# Reading a nanobody interface on a heterodisulfide reductase subunit A-like protein

The surface this nanobody covers is a patch of loops and helical residues on a bacterial heterodisulfide reductase subunit A-like protein. It mixes nonpolar, polar and charged side chains.

Target sequence: MKKKAILMCSCSFACPSMVNLNFPTFIERVRLEIPHDYMVVHPRLCETNGEALMEDLLKKDGVVYVTAACKIEKQAKLLRDGFQRAGVPMDTHTWKPVSIQFKNTEQAFEDVKKAVEEAGT

Starting nanobody: EVQLVESGGGLVQPGGSLRLSCAASGFTFSDYDMSWVRQAPGKGLEWVATIEDDEDDKDYVDSVKGRFTISRDNAKKSLYLQMNSLRAEDTAVYYCAKFPSSYHIKMYRGQGTLVTVSS

The predicted pose of the binder on its target:
Amino acid sequence: MKKKAILMCSCSFACPSMVNLNFPTFIERVRLEIPHDYMVVHPRLCETNGEALMEDLLKKDGVVYVTAACKIEKQAKLLRDGFQRAGVPMDTHTWKPVSIQFKNTEQAFEDVKKAVEEAGT
Amino acid sequence: EVQLVESGGGLVQPGGSLRLSCAASGFTFSDYDMSWVRQAPGKGLEWVATIEDDEDDKDYVDSVKGRFTISRDNAKKSLYLQMNSLRAEDTAVYYCAKFPSSYHIKMYRGQGTLVTVSS
């Protein structure tokens, strides 16, 4: 079984499309209720240091990354260079993006839970 | 300095319509996604709608789909919300909100415009 990493982008707690999401509650529910090997909260995963983080993380074999952040299409565009530099295709079993935009805390939690469950198969 | 000024609110009967406007200044409007958020009396903020900088990609909270239309005019630095078939639960202060950037670490919003839907 691959190890599971959950990366949550808070968008500096400033994104208007995420105002219905209570980040402290969401983070703690994920920590306590969803099985994982690694957990990271990053304020702006879409910026250069988030891309660099992903490049370095992707060099490790045997990990699937669940990224809870903006729209899946935007996540793909913003992280593409990091995957490319790591030599990891974005269409593999190594990456399970989850959008937390436009959702309340319960919806975002359930979507992350589902993505992590799917990463186990 | 980021400035957002909402207008167009008022008192309207259920089933009525209003069009909200937001005048933006102090940033390159066309570079940013924009949203409407609202706050009902005694409640927290609720996201209503978002329009991406390319004007074509729009998203709505389920409770307003088919009734509200978000739009923008990048040349006029303006954001709009057309609200049709208004319901009592739409009563709120509506805020125009700018997505964050590297230099703007908080959600900027205006002072809001009050929409009251009442018989």

Numbering runs sequentially along each chain, not by an antibody scheme, and CDR1 to CDR3 are the binder's variable loops. All structures and binding effects here are computed, not measured in a laboratory.

## D to W at position 59

Problem: What happens when an acidic CDR2 residue becomes a large aromatic one?

Solution: The substitution is predicted to impair binding severely. D59 forms a salt bridge with target K71 and rests against target F102, whereas the variant has no reliable pose. Lost charge or added bulk could be responsible. The start remains the running best.

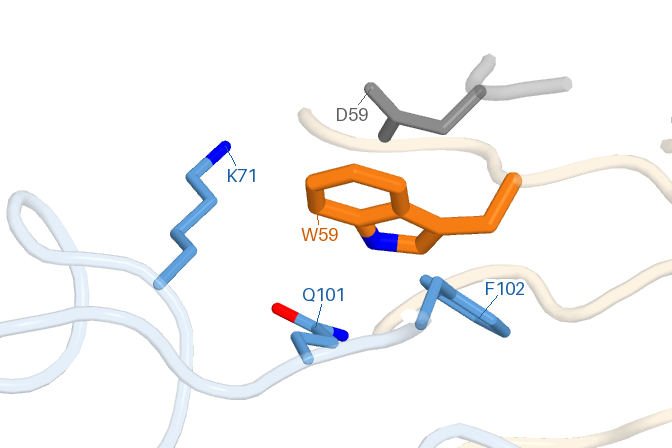
D to W at position 59 near target K71, Q101 and F102, with the old side chain gray, the new one orange and target residues blue. In every panel, a dashed line is a polar contact in that particular model; a bond that most other predictions lack is treated as absent in the text.

## P to D at position 100, S to D at position 101

Problem: How does CDR3 respond to two adjacent aspartates?

Solution: Computed binding goes down sharply, and the pair is dropped. Beforehand, P100 lies against target A14, C15 and R44, and S101 makes a backbone hydrogen bond to that arginine. The variant cannot be placed confidently, and neither substitution can be blamed alone.

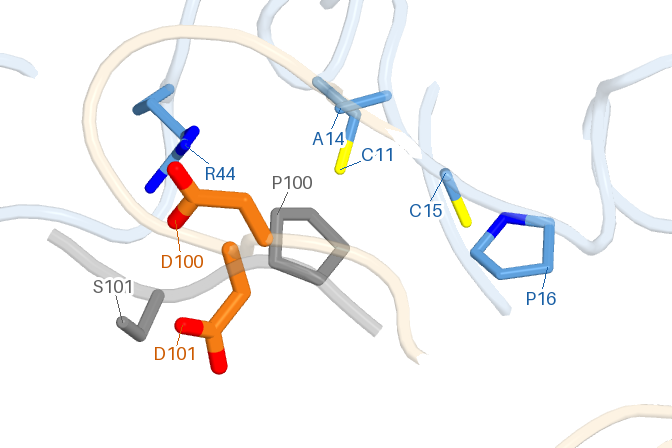
P to D at position 100 and S to D at position 101, laid onto the earlier pose beside target A14, C15 and R44.

## F to D at position 99, S to D at position 101

Problem: What if the two aspartates flank binder P100 instead?

Solution: Computed binding goes up greatly, making this the running best. F99 sits against target C15, P16 and S17, while D99 only grazes target C15, P16 and K74. D101 keeps the backbone hydrogen bond to target R44, and binder L45 loses its own to target N20.

These contacts do not explain the gain. Negative charge may suit the nearby target K74 and R44, but the credit belongs to the pair.

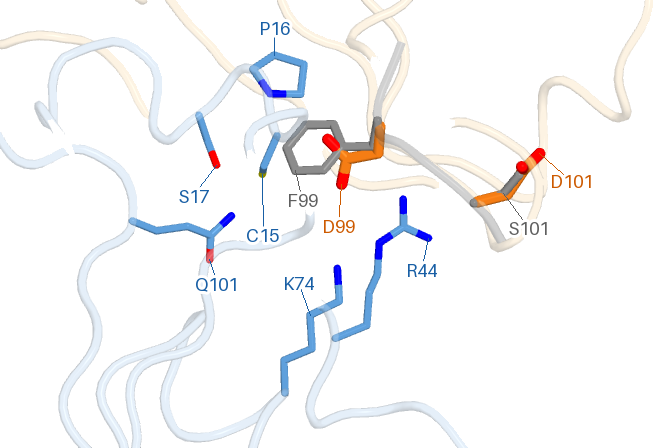
F to D at position 99 and S to D at position 101, with target C15, P16, R44 and K74.

## H to S at position 104

Problem: Does a smaller polar side chain matter further along CDR3?

Solution: It is predicted to improve binding, and S104 joins the running best. Both histidine and serine make a backbone hydrogen bond to target R44, while binder S102 loses its hydrogen bond to target E47. A compact polar residue may simply fit more easily.

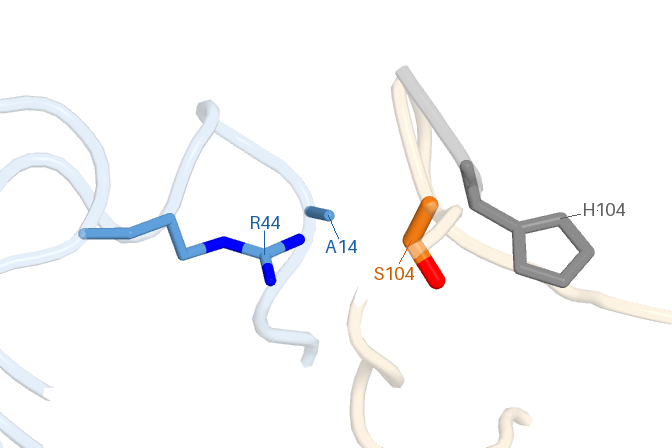
H to S at position 104, with target A14 and R44.

## S to L at position 35, K to Y at position 98

Problem: What follows from bulkier, less polar residues in CDR1 and CDR3?

Solution: Computed binding goes far down, so neither is kept. S35 nestles against target P16, and K98 brushes target A14 and P16. The variant finds no dependable pose, perhaps because of crowding near that proline.

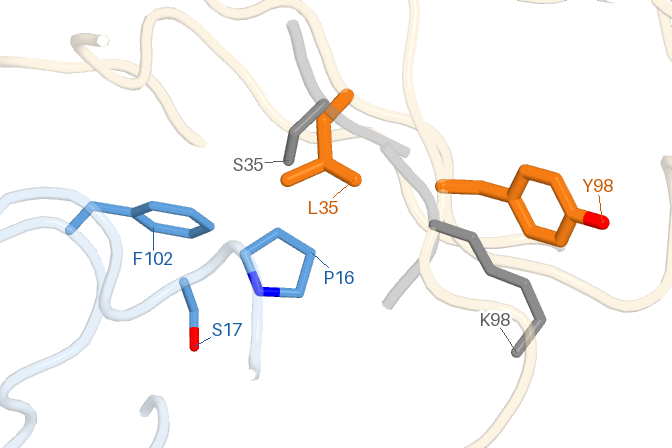
S to L at position 35 and K to Y at position 98, with target P16, S17 and F102.

## S to N at position 102, S to I at position 104

Problem: How do an amide and a branched hydrocarbon compare with two CDR3 serines?

Solution: Together they are predicted to impair binding greatly, and the serines stay. Binder position 102 still skims target R44 and E47. I104 lacks serine's backbone hydrogen bond to target R44, only grazing it and target S12, and binder M107 loses its packing against target A14. The missing bond is a plausible cause.

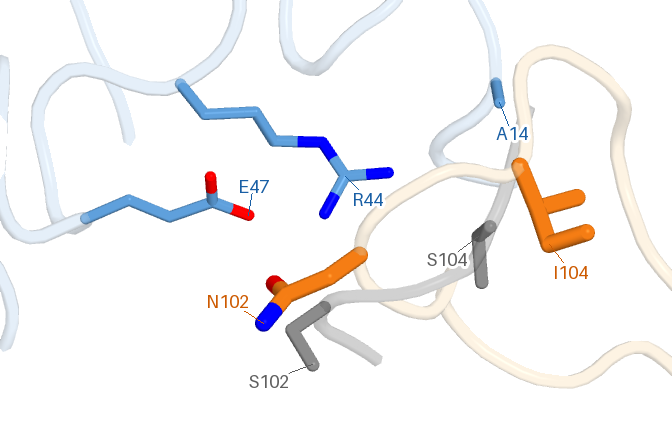
S to N at position 102 and S to I at position 104, with target A14, R44 and E47.

## D to V at position 99

Problem: What does a nonpolar residue of similar size do in place of this CDR3 aspartate?

Solution: Computed binding goes down steeply, so D99 stays. Valine settles against target P16, replacing light contacts with target C15, P16 and K74, while binder P100 loses its packing against target C15. Charge or polarity seems more valuable here than nonpolar contact.

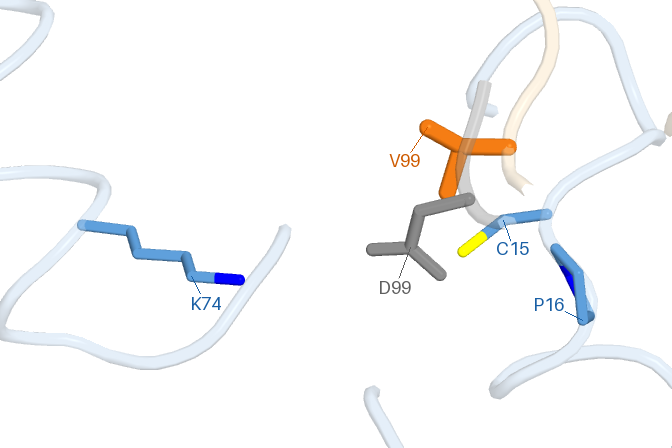
D to V at position 99, with target C15, P16 and K74.

## M to G at position 107

Problem: What is the effect of removing a side chain late in CDR3?

Solution: Removal is predicted to impair binding heavily and is not kept. M107 covers target A14 and P16, whereas glycine hardly reaches the alanine. Binder L45 regains its backbone hydrogen bond to target N20, but lost nonpolar contact or a looser loop probably outweighs that.

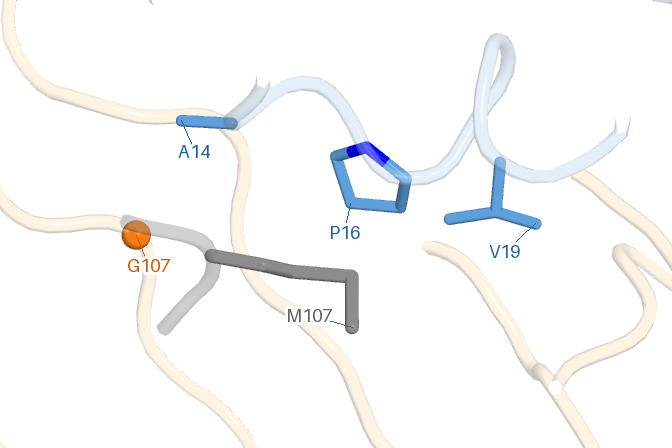
M to G at position 107, with target A14, P16 and V19.

## S to N at position 104

Problem: How does an amide compare with a hydroxyl at this CDR3 site?

Solution: Computed binding is about level, and the running best keeps serine. A hydrogen bond from N104 to target R44 replaces the backbone one, suggesting that either small polar residue can serve.

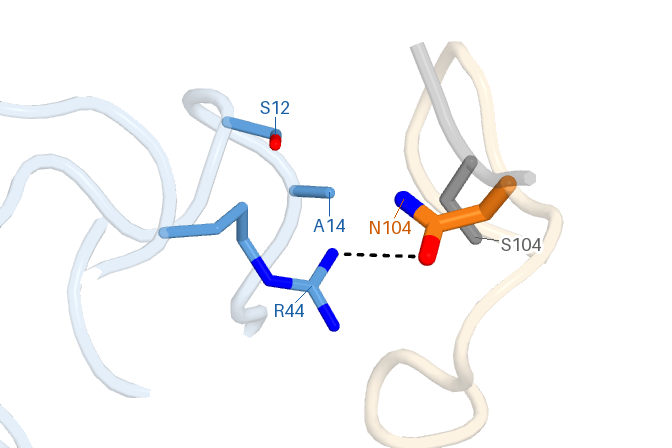
S to N at position 104, with target S12, A14 and R44.

## K to D at position 98, P to I at position 100

Problem: What comes of reversing a charge and replacing the proline in CDR3?

Solution: Computed binding goes down by a wide margin, and both are discarded. D98 retains a faint contact with target P16 but not A14. Unlike proline, which rests on target A14 and C15, I100 has no stable partner. Binder D101 also loses its backbone hydrogen bond to target R44, suggesting an altered loop shape.

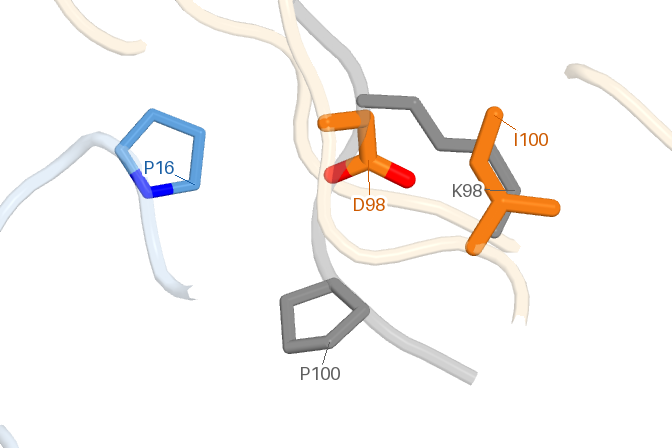
K to D at position 98 and P to I at position 100 near target P16, with the old binder laid onto the new pose.

## K to I at position 98

Problem: And if this CDR3 lysine alone becomes nonpolar?

Solution: That is predicted to impair binding strongly, so lysine remains. Slight contacts with target A14 and P16 shrink to P16 alone, too little to explain the result. K98 may help support the binder's own loop.

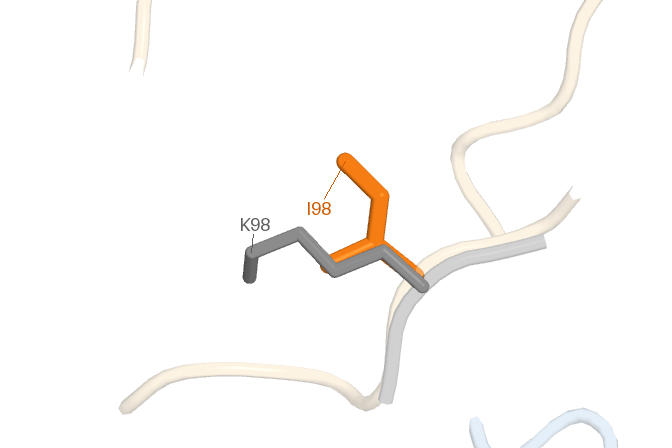
K to I at position 98, with no target residue close enough to be drawn.

## T to V at position 50

Problem: Does exchanging a hydroxyl for a methyl in CDR2 make a difference?

Solution: Computed binding goes down, and threonine is retained. Both residues lie against target F102. Binder L45 gains contact with target V19, but binder D59 loses its packing against target F102, so the hydroxyl may help arrange its neighbours.

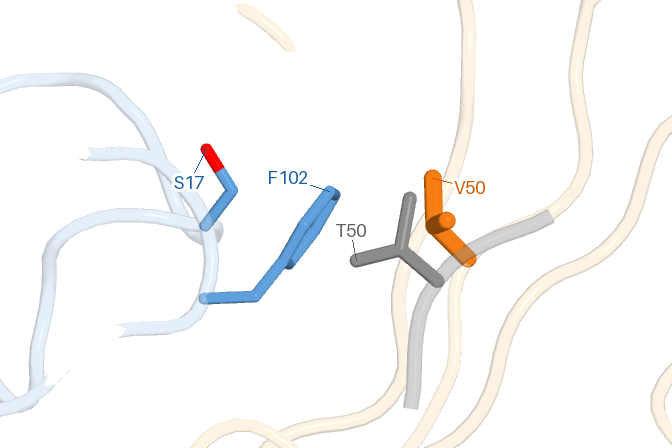
T to V at position 50, with target S17 and F102.

## T to M at position 50, S to G at position 102

Problem: What about a longer CDR2 side chain together with a CDR3 glycine?

Solution: The pair is predicted to impair binding and is set aside. M50 still meets target F102, and G102, like serine, skims target R44 and E47. Binder L45 and W47 gain packing against target V19 and P16, respectively, so the contacts leave the decline unexplained.

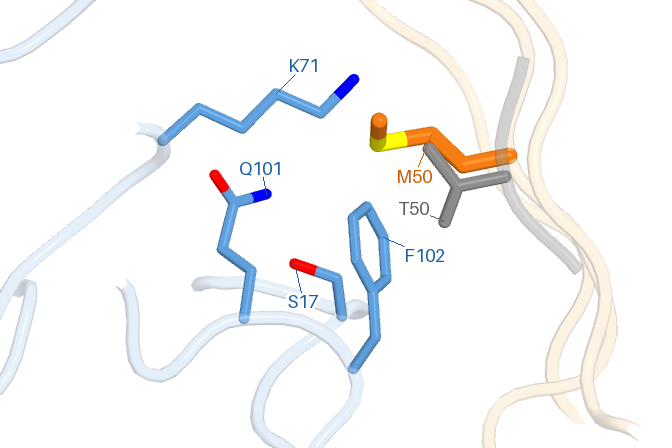
T to M at position 50, with target S17, K71, Q101 and F102.

## S to D at position 35, D to A at position 99

Problem: What happens when a negative charge moves from CDR3 to CDR1?

Solution: Computed binding goes down, leaving the running best unchanged. Position 35 stays against target P16, now joined by binder W47, and A99 trades aspartate's light contacts for packing against target C15. Binder D101 loses its backbone hydrogen bond to target R44, which may contribute.

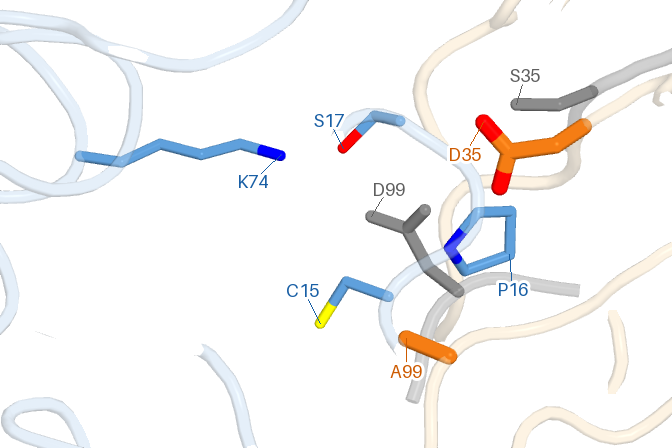
S to D at position 35 and D to A at position 99, with target C15, P16, S17 and K74.

## A to W at position 97

Problem: How does a large ring fare at the base of CDR3?

Solution: It is predicted to impair binding severely, and alanine stays. Both residues contact target P16, but with tryptophan, binder M107 loses its hold on that proline, possibly through crowding. New packing and a backbone hydrogen bond between binder Y103 and target E47 do not compensate.

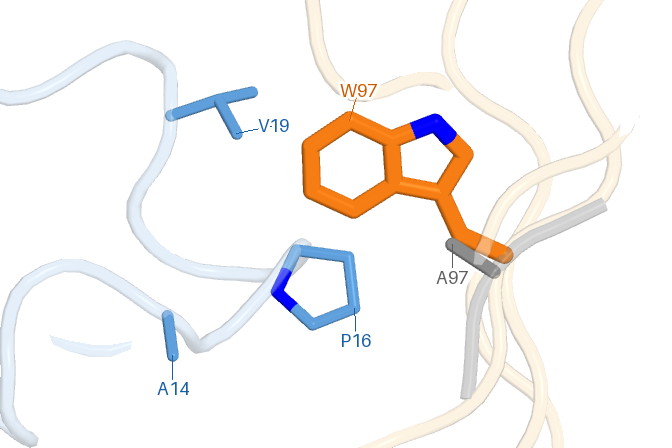
A to W at position 97, with target A14, P16 and V19.

## S to K at position 102

Problem: What does a positive charge do in the middle of CDR3?

Solution: Computed binding holds roughly steady, and the substitution is not carried forward. Like serine, lysine only brushes target R44 and E47, forming no salt bridge with the glutamate.

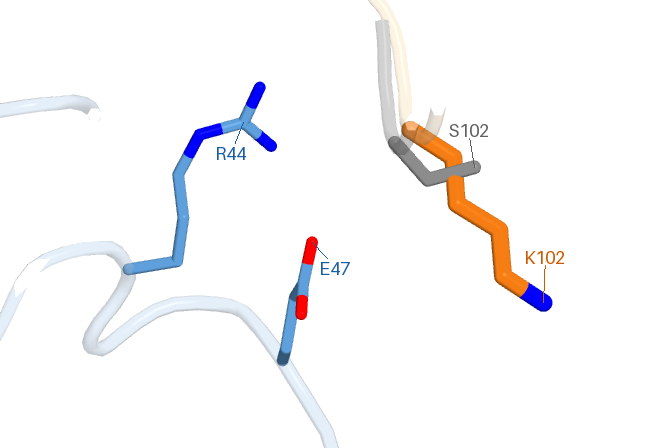
S to K at position 102, with target R44 and E47.

## S to D at position 35, K to R at position 98

Problem: How does a CDR1 acid combine with a different basic residue in CDR3?

Solution: Computed binding goes down, and neither is adopted. D35 keeps serine's contact with target P16, which binder W47 also gains. R98 grazes target P16 but no longer A14, and binder M107 loses its packing against that alanine. Thinner coverage there may matter, though either substitution could be responsible.

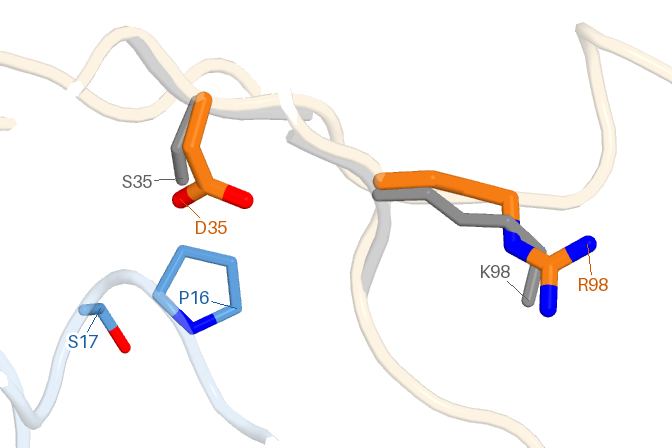
S to D at position 35 and K to R at position 98, with target P16 and S17.

## The overall best design

The best of the series carries F to D at position 99, S to D at position 101 and H to S at position 104. Its predicted binding is far better than the start's, and its interface is modelled with moderate confidence.

Final nanobody: EVQLVESGGGLVQPGGSLRLSCAASGFTFSDYDMSWVRQAPGKGLEWVATIEDDEDDKDYVDSVKGRFTISRDNAKKSLYLQMNSLRAEDTAVYYCAKDPDSYSIKMYRGQGTLVTVSS

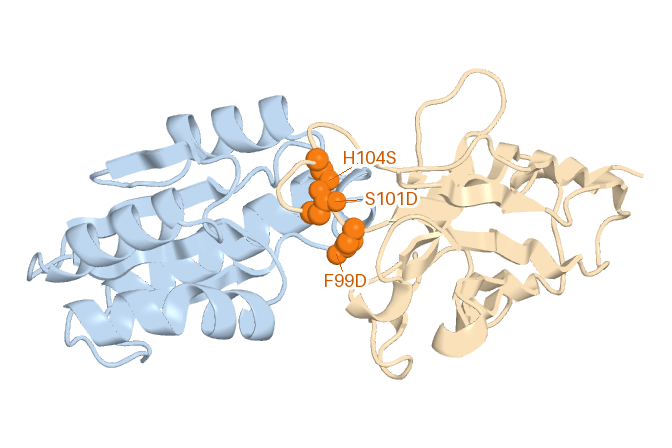
The final complex, with the target pale blue, the binder pale orange and side chains that differ from the start as orange spheres.

## What this target wants from a binder

The predictions favor a close fit around target A14, C15 and P16, supplied by binder S35, V37, A97, P100 and M107. Position 97 does best small, and position 107 long and nonpolar. Serine at 35 and proline at 100 also look preferable, though they are only replaced in paired substitutions. Binder W47, T50 and D59 cover target F102, while binder E52 pairs with target K71.

In CDR3, the predictions favor aspartates at 99 and 101 and a small polar residue at 104, with the latter two hydrogen bonding to target R44. Binder K98 is worth keeping despite its slight contact, while position 102 accepts serine or lysine.

They disfavor tryptophan at 59 or 97, valine at 50 or 99, isoleucine at 98 and glycine at 107. On this surface, extra nonpolar contact alone is a poor guide to predicted binding.